# Redesigning a nanobody against a Bacillus Atg14 domain-containing protein

The surface this nanobody covered ran across a pair of helices, over some neighbouring beta strands and out to the loops near the target's N-terminus. The target was an Atg14 domain-containing protein from Bacillus, possibly just one domain of it. All the structures and outcomes below were computed, with each design judged at its predicted interface, and none was measured.

Target sequence: MIDVHCDSCSNPFYIRLQEQSHVKGVIETFFVCPHCGKRTTAAVTNHEVRKKIDELKTLRLEIGRADSEKEIDILRLKVDKLKAEIDEKMTDLKQRYGKR

Starting nanobody: EVQLVESGGGLVEAGGSLRLSCVASGLIELIDVMAWFRQVPGQEREFVSHIRWINGSTYYADSVKGRFTISRDNAKNAMYLQMNELKPDDTAVYYCAASNNILGISVRPEEYSFWGQGTQVTVSS

Computed backbone of the complex, before any changes:
Amino acid sequence: MIDVHCDSCSNPFYIRLQEQSHVKGVIETFFVCPHCGKRTTAAVTNHEVRKKIDELKTLRLEIGRADSEKEIDILRLKVDKLKAEIDEKMTDLKQRYGKR
Amino acid sequence: EVQLVESGGGLVEAGGSLRLSCVASGLIELIDVMAWFRQVPGQEREFVSHIRWINGSTYYADSVKGRFTISRDNAKNAMYLQMNELKPDDTAVYYCAASNNILGISVRPEEYSFWGQGTQVTVSS
């Protein structure tokens, strides 16, 4: 199994992910170092972000079924754009809900 | 699928430098994160560094911060690890890995779906 090192105290531990619900459907996923208690936010999502992640999964399946290279190239551009949107929104949510 | 091929390993004296490369091919649109792991025989794989593919943000294990630099070249679908100030403790097989999980914390080997064959790095004292 993985033996990760805490960013704060450098002691090794096994990550155990936990979730906390915030207002407006925001879900924070985090873990806690058992040695020093430092909380680290892994991800923060809301309903919109979770919907976009589902759309990403659909686009990736569509690439596997596409009939032509031009269709694949169009779908790849859509994937790249959607990933950028997801990254931007999750970064904003993490800044608002994942920091003290 | 995604294929990953590492190169650049070798023998180097302590204090020296080495640069590892990893080239991705196949369905590269499945890649959200790329990472380096290393393994000493008889031990589990240890996280070294990762880079998020879309925006280039990086993260390093404490043991390599300030000495190692991860980077990418999106045009070549390549990731690099510049290793400076090498120590005998850095001796390991280095693996390239890629994840298709945009939400993952990406420090755990089991979150990575695609793996290279590994390249040996040996640092002599």

Residues are numbered sequentially along each chain, without an antibody numbering scheme. At the start, the binder's CDR1 loop faced target R60, R76 and K83, and CDR2 met target D87. CDR3 stretched from target I53, I86 and M90 on the helices to I2, I15 and L17. Every substitution was made in the binder, on the running best.

1. The first design combined L30->Q in CDR1 with S106->I in CDR3. L30 had rested against target R60, while S106 had no lasting contact. The modelled interaction got stronger, and the pair was carried forward. Q30 only grazed R60 and I106 found no steady partner, so the contacts did not explain the gain, and neither substitution could be credited alone.

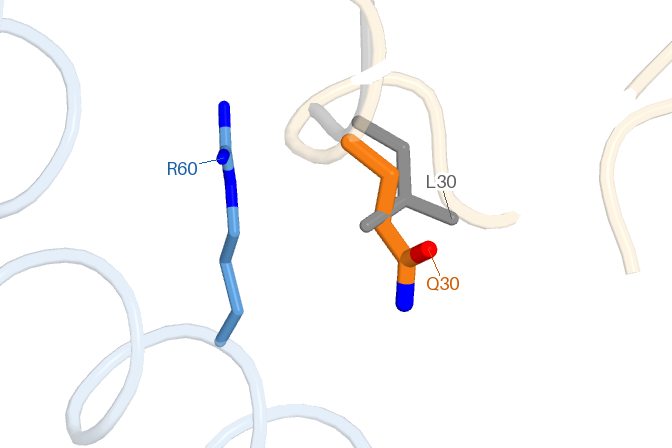
L30->Q beside target R60, with the old side chain in gray, the new one in orange and the target in blue. Here and below, any dashes link polar atoms that lie close in one sampled model; the text follows the consensus of the predictions, so the two can differ.

2. L103->Y put an aromatic ring in CDR3 where leucine had packed against target T45, I53 and M90. This design came out behind in the prediction and was dropped. The tyrosine held T45 and I53 and reached A43, but left M90. In this version of the loop, the larger ring may have fitted less well between strand and helix.

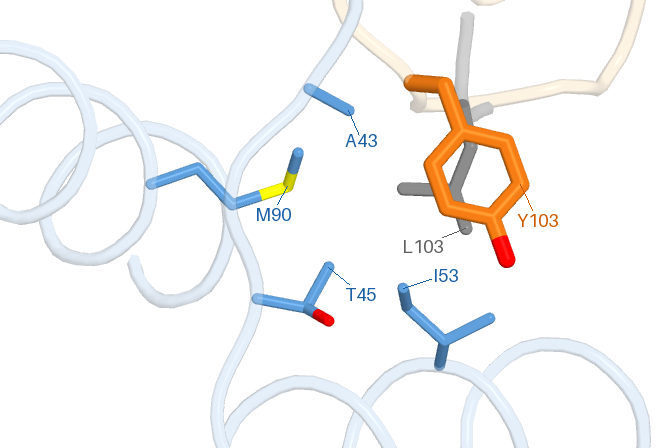
L103->Y with target A43, T45, I53 and M90.

3. One position along, G104->Y replaced a glycine that had no steady contact with the target. The substitution was predicted to stabilize the complex and joined the running best. Y104 lay against target T41, A42, A43, M90 and K94, formed a backbone-to-backbone hydrogen bond with A42, and hydrogen-bonded to the backbones of V44 and M90. Filling empty space probably outweighed the helix packing that binder I102 and L103 gave up.

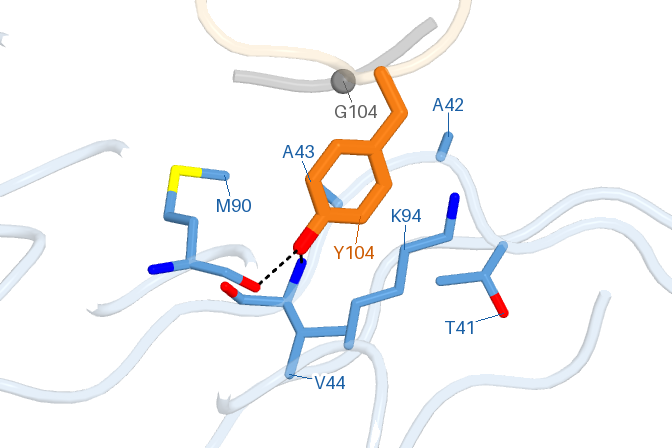
G104->Y among target T41, A42, A43, V44, M90 and K94, with the old binder laid onto the new pose.

4. In CDR2, Y59->D removed a tyrosine that only brushed target V4. The design came out ahead in the prediction and became the running best. D59 had no stable contact, so any benefit was probably indirect. Binder I102 gained packing against target K83 and I86, and binder I28 against R76, while Y104 loosened its hold on the strand.

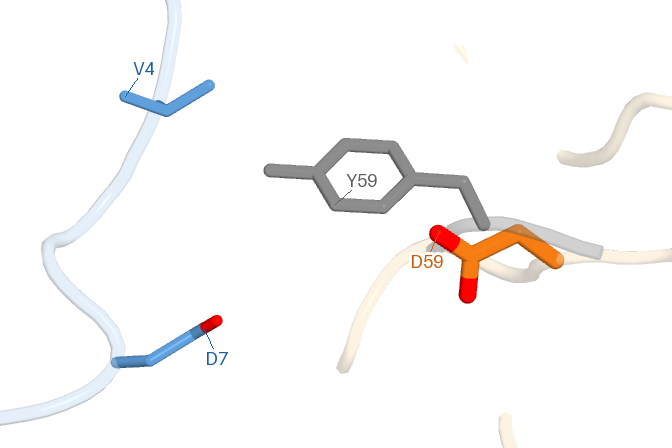
Y59->D near target V4 and D7.

5. D32->W exchanged the CDR1 aspartate, which formed salt bridges with target R60 and K83, for a bulky aromatic. The modelled interaction got much weaker. The tryptophan packed against target L56, K83 and I86, but the pose shifted and the hydrogen bond from binder N55 to target D87 disappeared. Hydrophobic packing apparently could not replace a negative charge between these positive side chains.

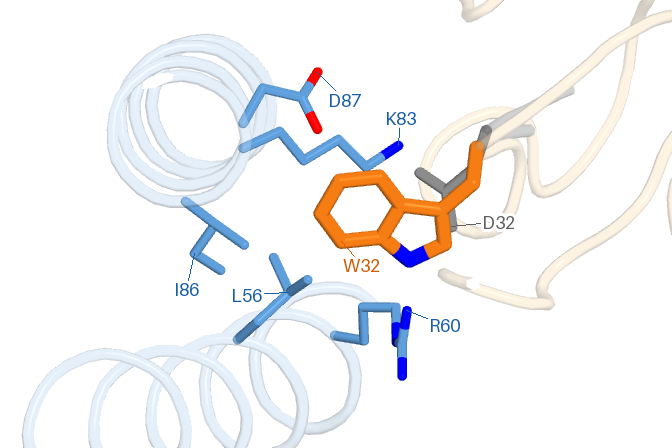
D32->W with target L56, R60, K83, I86 and D87.

6. This design paired I54->T in CDR2 with L103->Y. I54 had lain against target K83, A84 and D87, and L103 against I53 and M90. Together they were predicted to destabilize the complex substantially. Y103 kept the leucine's partners. T54 stayed on K83 and hydrogen-bonded to D87, but left A84, and binder N55 lost hold of D87. That disruption may have contributed, though neither substitution was isolated.

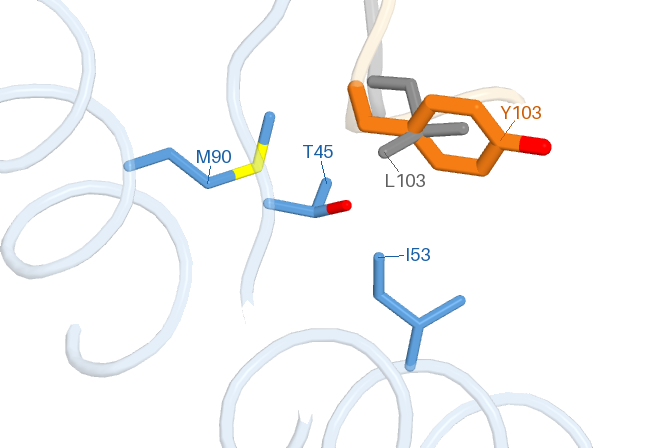
L103->Y, from the paired design, with target T45, I53 and M90.

7. D32->I placed a smaller hydrophobic residue at the position that bridged target R60 and K83. It fell far behind in the prediction. No reliable pose emerged, so there were no new contacts to interpret. Alongside the tryptophan result, this suggested that the missing charge mattered more than the size of the replacement.

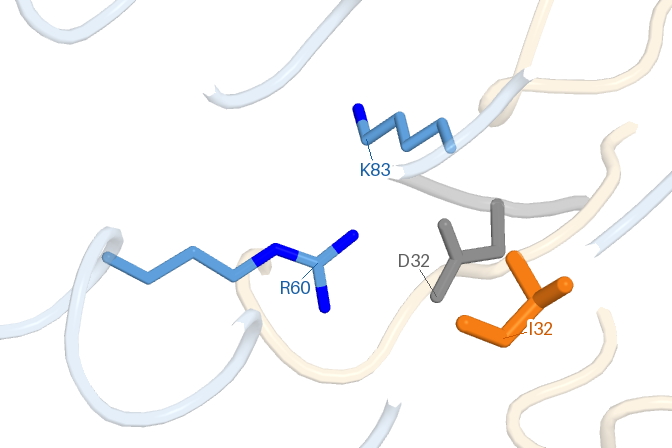
D32->I with target R60 and K83.

8. L103->V shortened the side chain that sat on target I53 and M90. The modelled interaction was essentially unchanged, and leucine stayed. Valine made only glancing contact with target A42, A43, T45, I53 and M90, so close packing here did not seem essential.

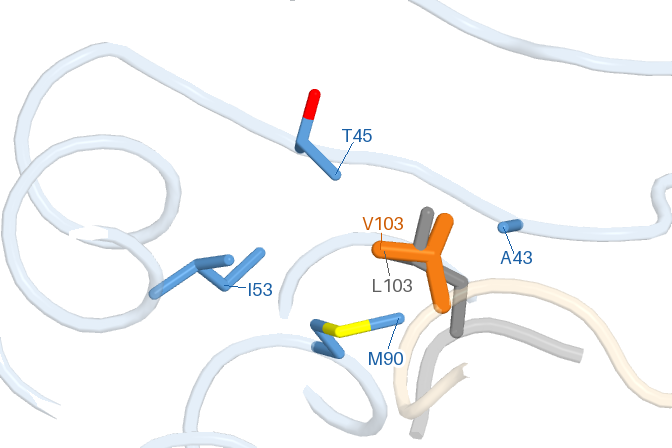
L103->V with target A43, T45, I53 and M90.

9. L103->S made the same residue on target I53 and M90 small and polar. The predicted complex was greatly destabilized. Serine skimmed much the same surface as valine, but binder I106 lost its packing on target I15 and L17, and binder R108 its salt bridge to D3. A hydroxyl may have suited this largely nonpolar patch poorly and unsettled the rest of the loop.

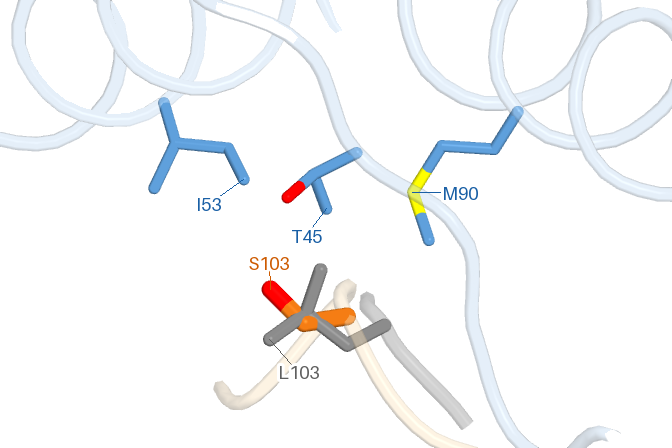
L103->S with target T45, I53 and M90.

10. I102->L rearranged the branching of a CDR3 side chain nestled among target I53, L56, K83 and I86. Its modelled interaction was far weaker. Leucine retained only I53 and I86, and neighbouring binder L103 came off I53 and M90. This groove between the helices seemed sensitive to shape, since the two isomers are similarly hydrophobic.

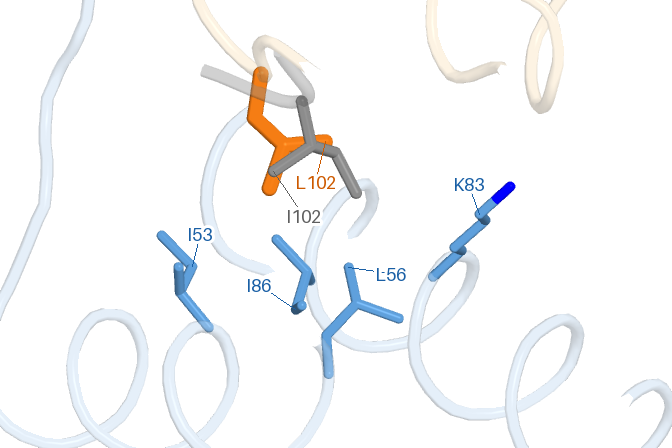
I102->L with target I53, L56, K83 and I86.

11. N55->D was tried with Y104->G. In CDR2, N55 had hydrogen-bonded to target D87, while Y104 now rested on target L17, A42 and A43. The design came out a long way behind in the prediction. D55 scarcely reached D87, and glycine made no steady contact. Both the lost ring and an acid placed near another acid were plausible costs.

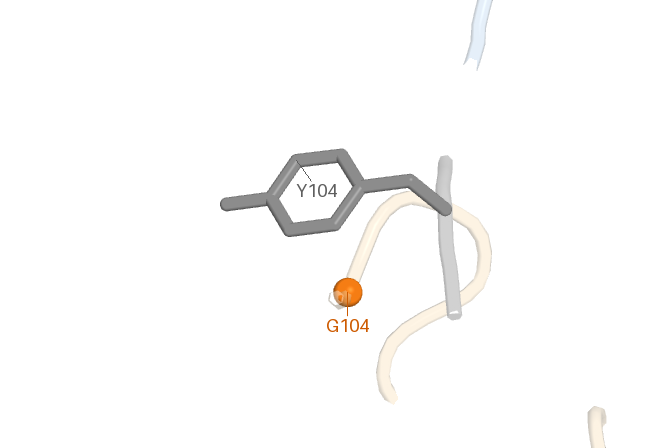
Y104->G, with the old binder laid onto the new pose and no target residue close enough to draw.

12. I54->T and L103->Y returned, joined by E110->R in CDR3. I54 had covered target K83, A84 and D87, L103 had touched I53 and M90, and E110 had no regular partner. The modelled interaction got weaker, so the running best stood. T54 again took over the hydrogen bond to D87 from binder N55, Y103 packed on T45 and I53, and R110 formed a salt bridge with target D3. The deficit was smaller than in design 6, which differed only at position 110, suggesting that arginine helped.

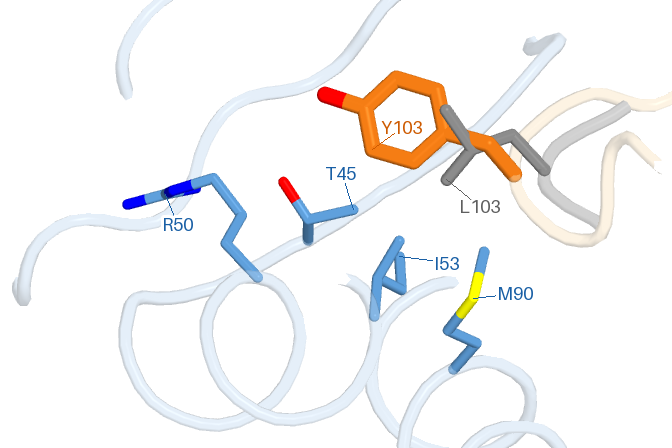
L103->Y, from the three-substitution design, with target T45, R50, I53 and M90.

13. I54->R introduced a long, charged side chain where isoleucine lay on target K83, A84 and D87. This was predicted to destabilize the complex severely. Arginine kept K83 and A84 but formed no salt bridge with D87, and binder I102 slipped off K83. A compact nonpolar residue probably suited this helix surface better than a positive charge beside a lysine.

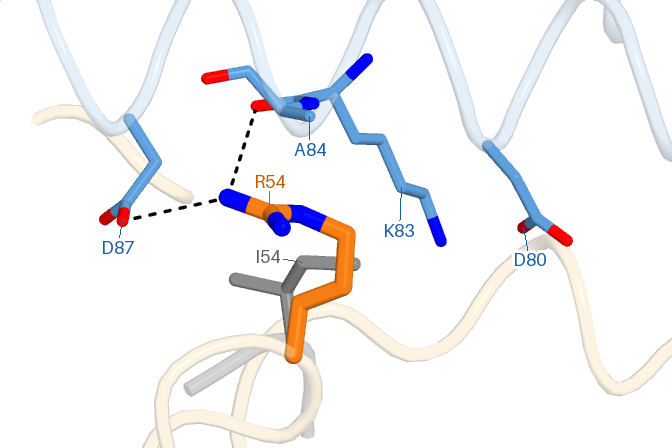
I54->R with target D80, K83, A84 and D87.

14. Q30->L, N55->S and L103->I changed all three CDRs at once. Q30 had lightly touched target R60, N55 had hydrogen-bonded to D87, and L103 had packed on I53 and M90. The modelled interaction weakened sharply. Each replacement kept its predecessor's contacts, leaving no clear culprit. Elsewhere, binder I54, Y104 and I106 lost packing, and the binder's acidic D62 and E110 came near target D7 and D3.

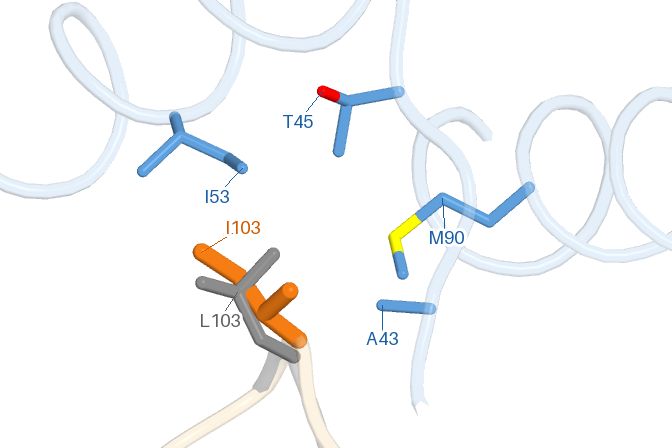
L103->I with target A43, T45, I53 and M90.

15. Next came N55->D with R108->S. N55 was a hydrogen-bond partner of target D87, and R108 in CDR3 had a salt bridge to target D3 and a hydrogen bond to the backbone of I15. The pair came out behind in the prediction. D55 set a negative charge beside D87, and S108 hardly reached D3. Repulsion, the lost salt bridge or both could have been responsible.

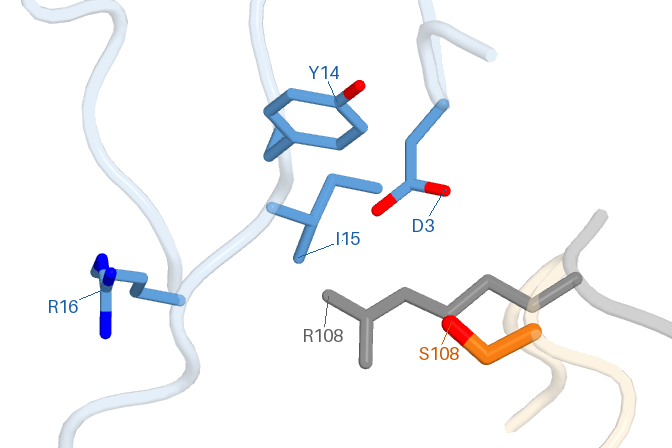
R108->S with target D3, Y14, I15 and R16.

16. I102->Y brought a ring to the groove lined by target I53, L56, K83 and I86. The prediction came out about level, and isoleucine was retained. The pose shifted, with Y102 lying on target A43, I53 and M90. Binder Y104 gained a backbone hydrogen bond to A42 while I54 and N55 lost contacts with D87, so gains and losses may have cancelled.

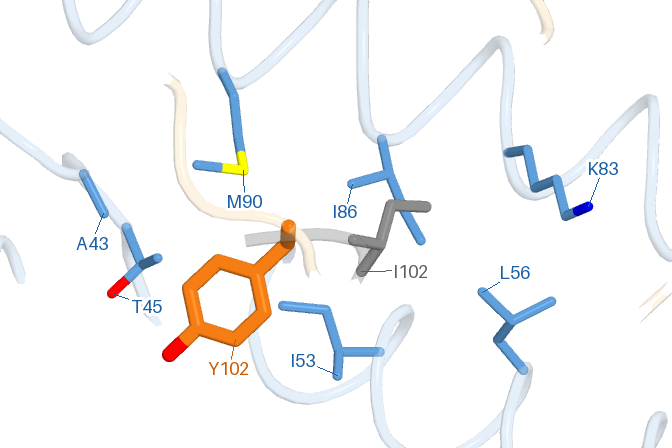
I102->Y with target A43, T45, I53, L56, K83, I86 and M90.

17. I102->M and Y104->K substituted flexible side chains for the isoleucine on target I53, L56, K83 and I86 and the tyrosine on L17, A42 and A43. The modelled interaction became much weaker. Methionine held only I86, and lysine found no steady partner. The loss of packing was the likely cause, though it could not be divided between them.

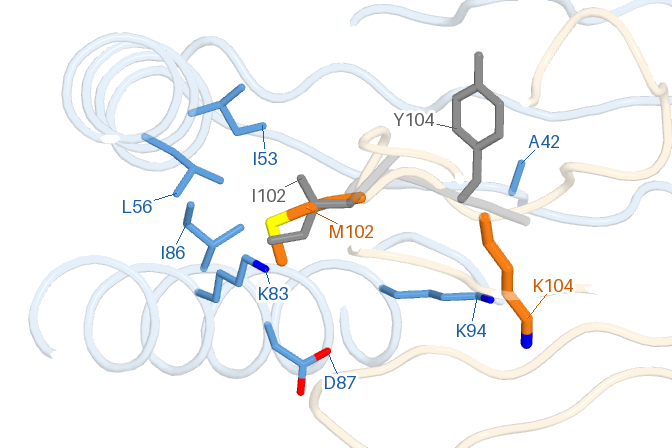
I102->M and Y104->K with target A42, I53, L56, K83, I86, D87 and K94.

18. This design combined L103->Y, R108->P and E110->R. L103 had packed on target I53 and M90, R108 had engaged D3 and the I15 backbone, and E110 had been unpaired. The set was predicted to stabilize the complex and became the running best. Y103 hydrogen-bonded to target T29 and packed on T29, A43, T45 and I53. P108 rested on L17, R110 took over the salt bridge to D3, and binder I105 formed a backbone hydrogen bond with A42. Proline may have shaped the loop to accommodate the tyrosine, but the gain belonged to the combination.

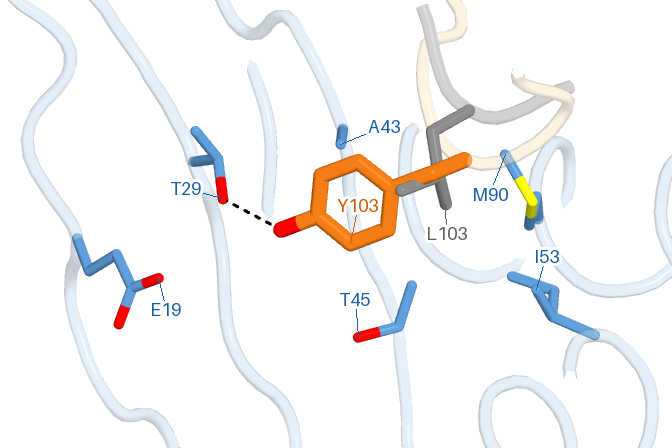
L103->Y, from the design that also carried R108->P and E110->R, with target E19, T29, A43, T45, I53 and M90.

Design 18 was the best overall, far ahead of the starting nanobody in the prediction and with a confidently modelled interface. It carried L30->Q, Y59->D, L103->Y, G104->Y, S106->I, R108->P and E110->R.

Final nanobody: EVQLVESGGGLVEAGGSLRLSCVASGLIEQIDVMAWFRQVPGQEREFVSHIRWINGSTDYADSVKGRFTISRDNAKNAMYLQMNELKPDDTAVYYCAASNNIYYIIVPPREYSFWGQGTQVTVSS

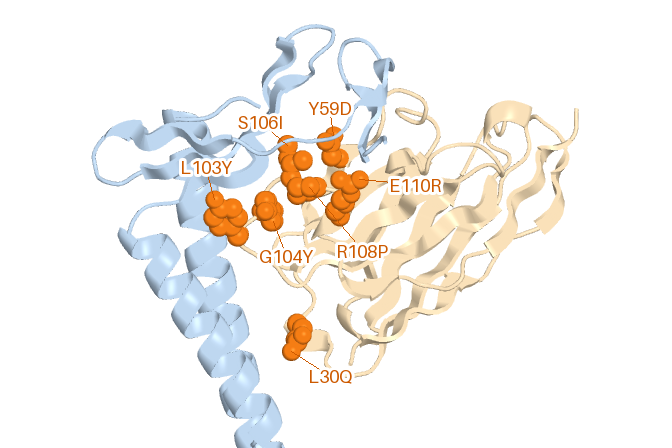
The final complex, with the target in pale blue, the binder in pale orange and the side chains that differ from the start as orange spheres.

On the helices, the predictions favored keeping an acid at binder position 32 to pair with target R60 and K83, where hydrophobic replacements fared very poorly. They also favored a compact nonpolar I54 on target K83 and A84, and a neutral hydrogen-bonding N55 facing D87. Isoleucine suited position 102, between target I53 and I86. Tyrosine there only broke even, in a different pose.

Along the strands, the predictions favored tyrosine at binder position 104, which ended up on target L17 and A42. Position 103 depended on context: leucine and valine were comparable, while tyrosine came out ahead only alongside P108 and R110. Near the target's N-terminus, the favored designs offered D3 an arginine, from position 108 or 110.

The predictions argued against leucine at binder position 102, serine at 103, arginine at 54 and stripping the ring from 104. On the weaker evidence of combined substitutions, they also disfavored an acid at 55, facing the target's own D87.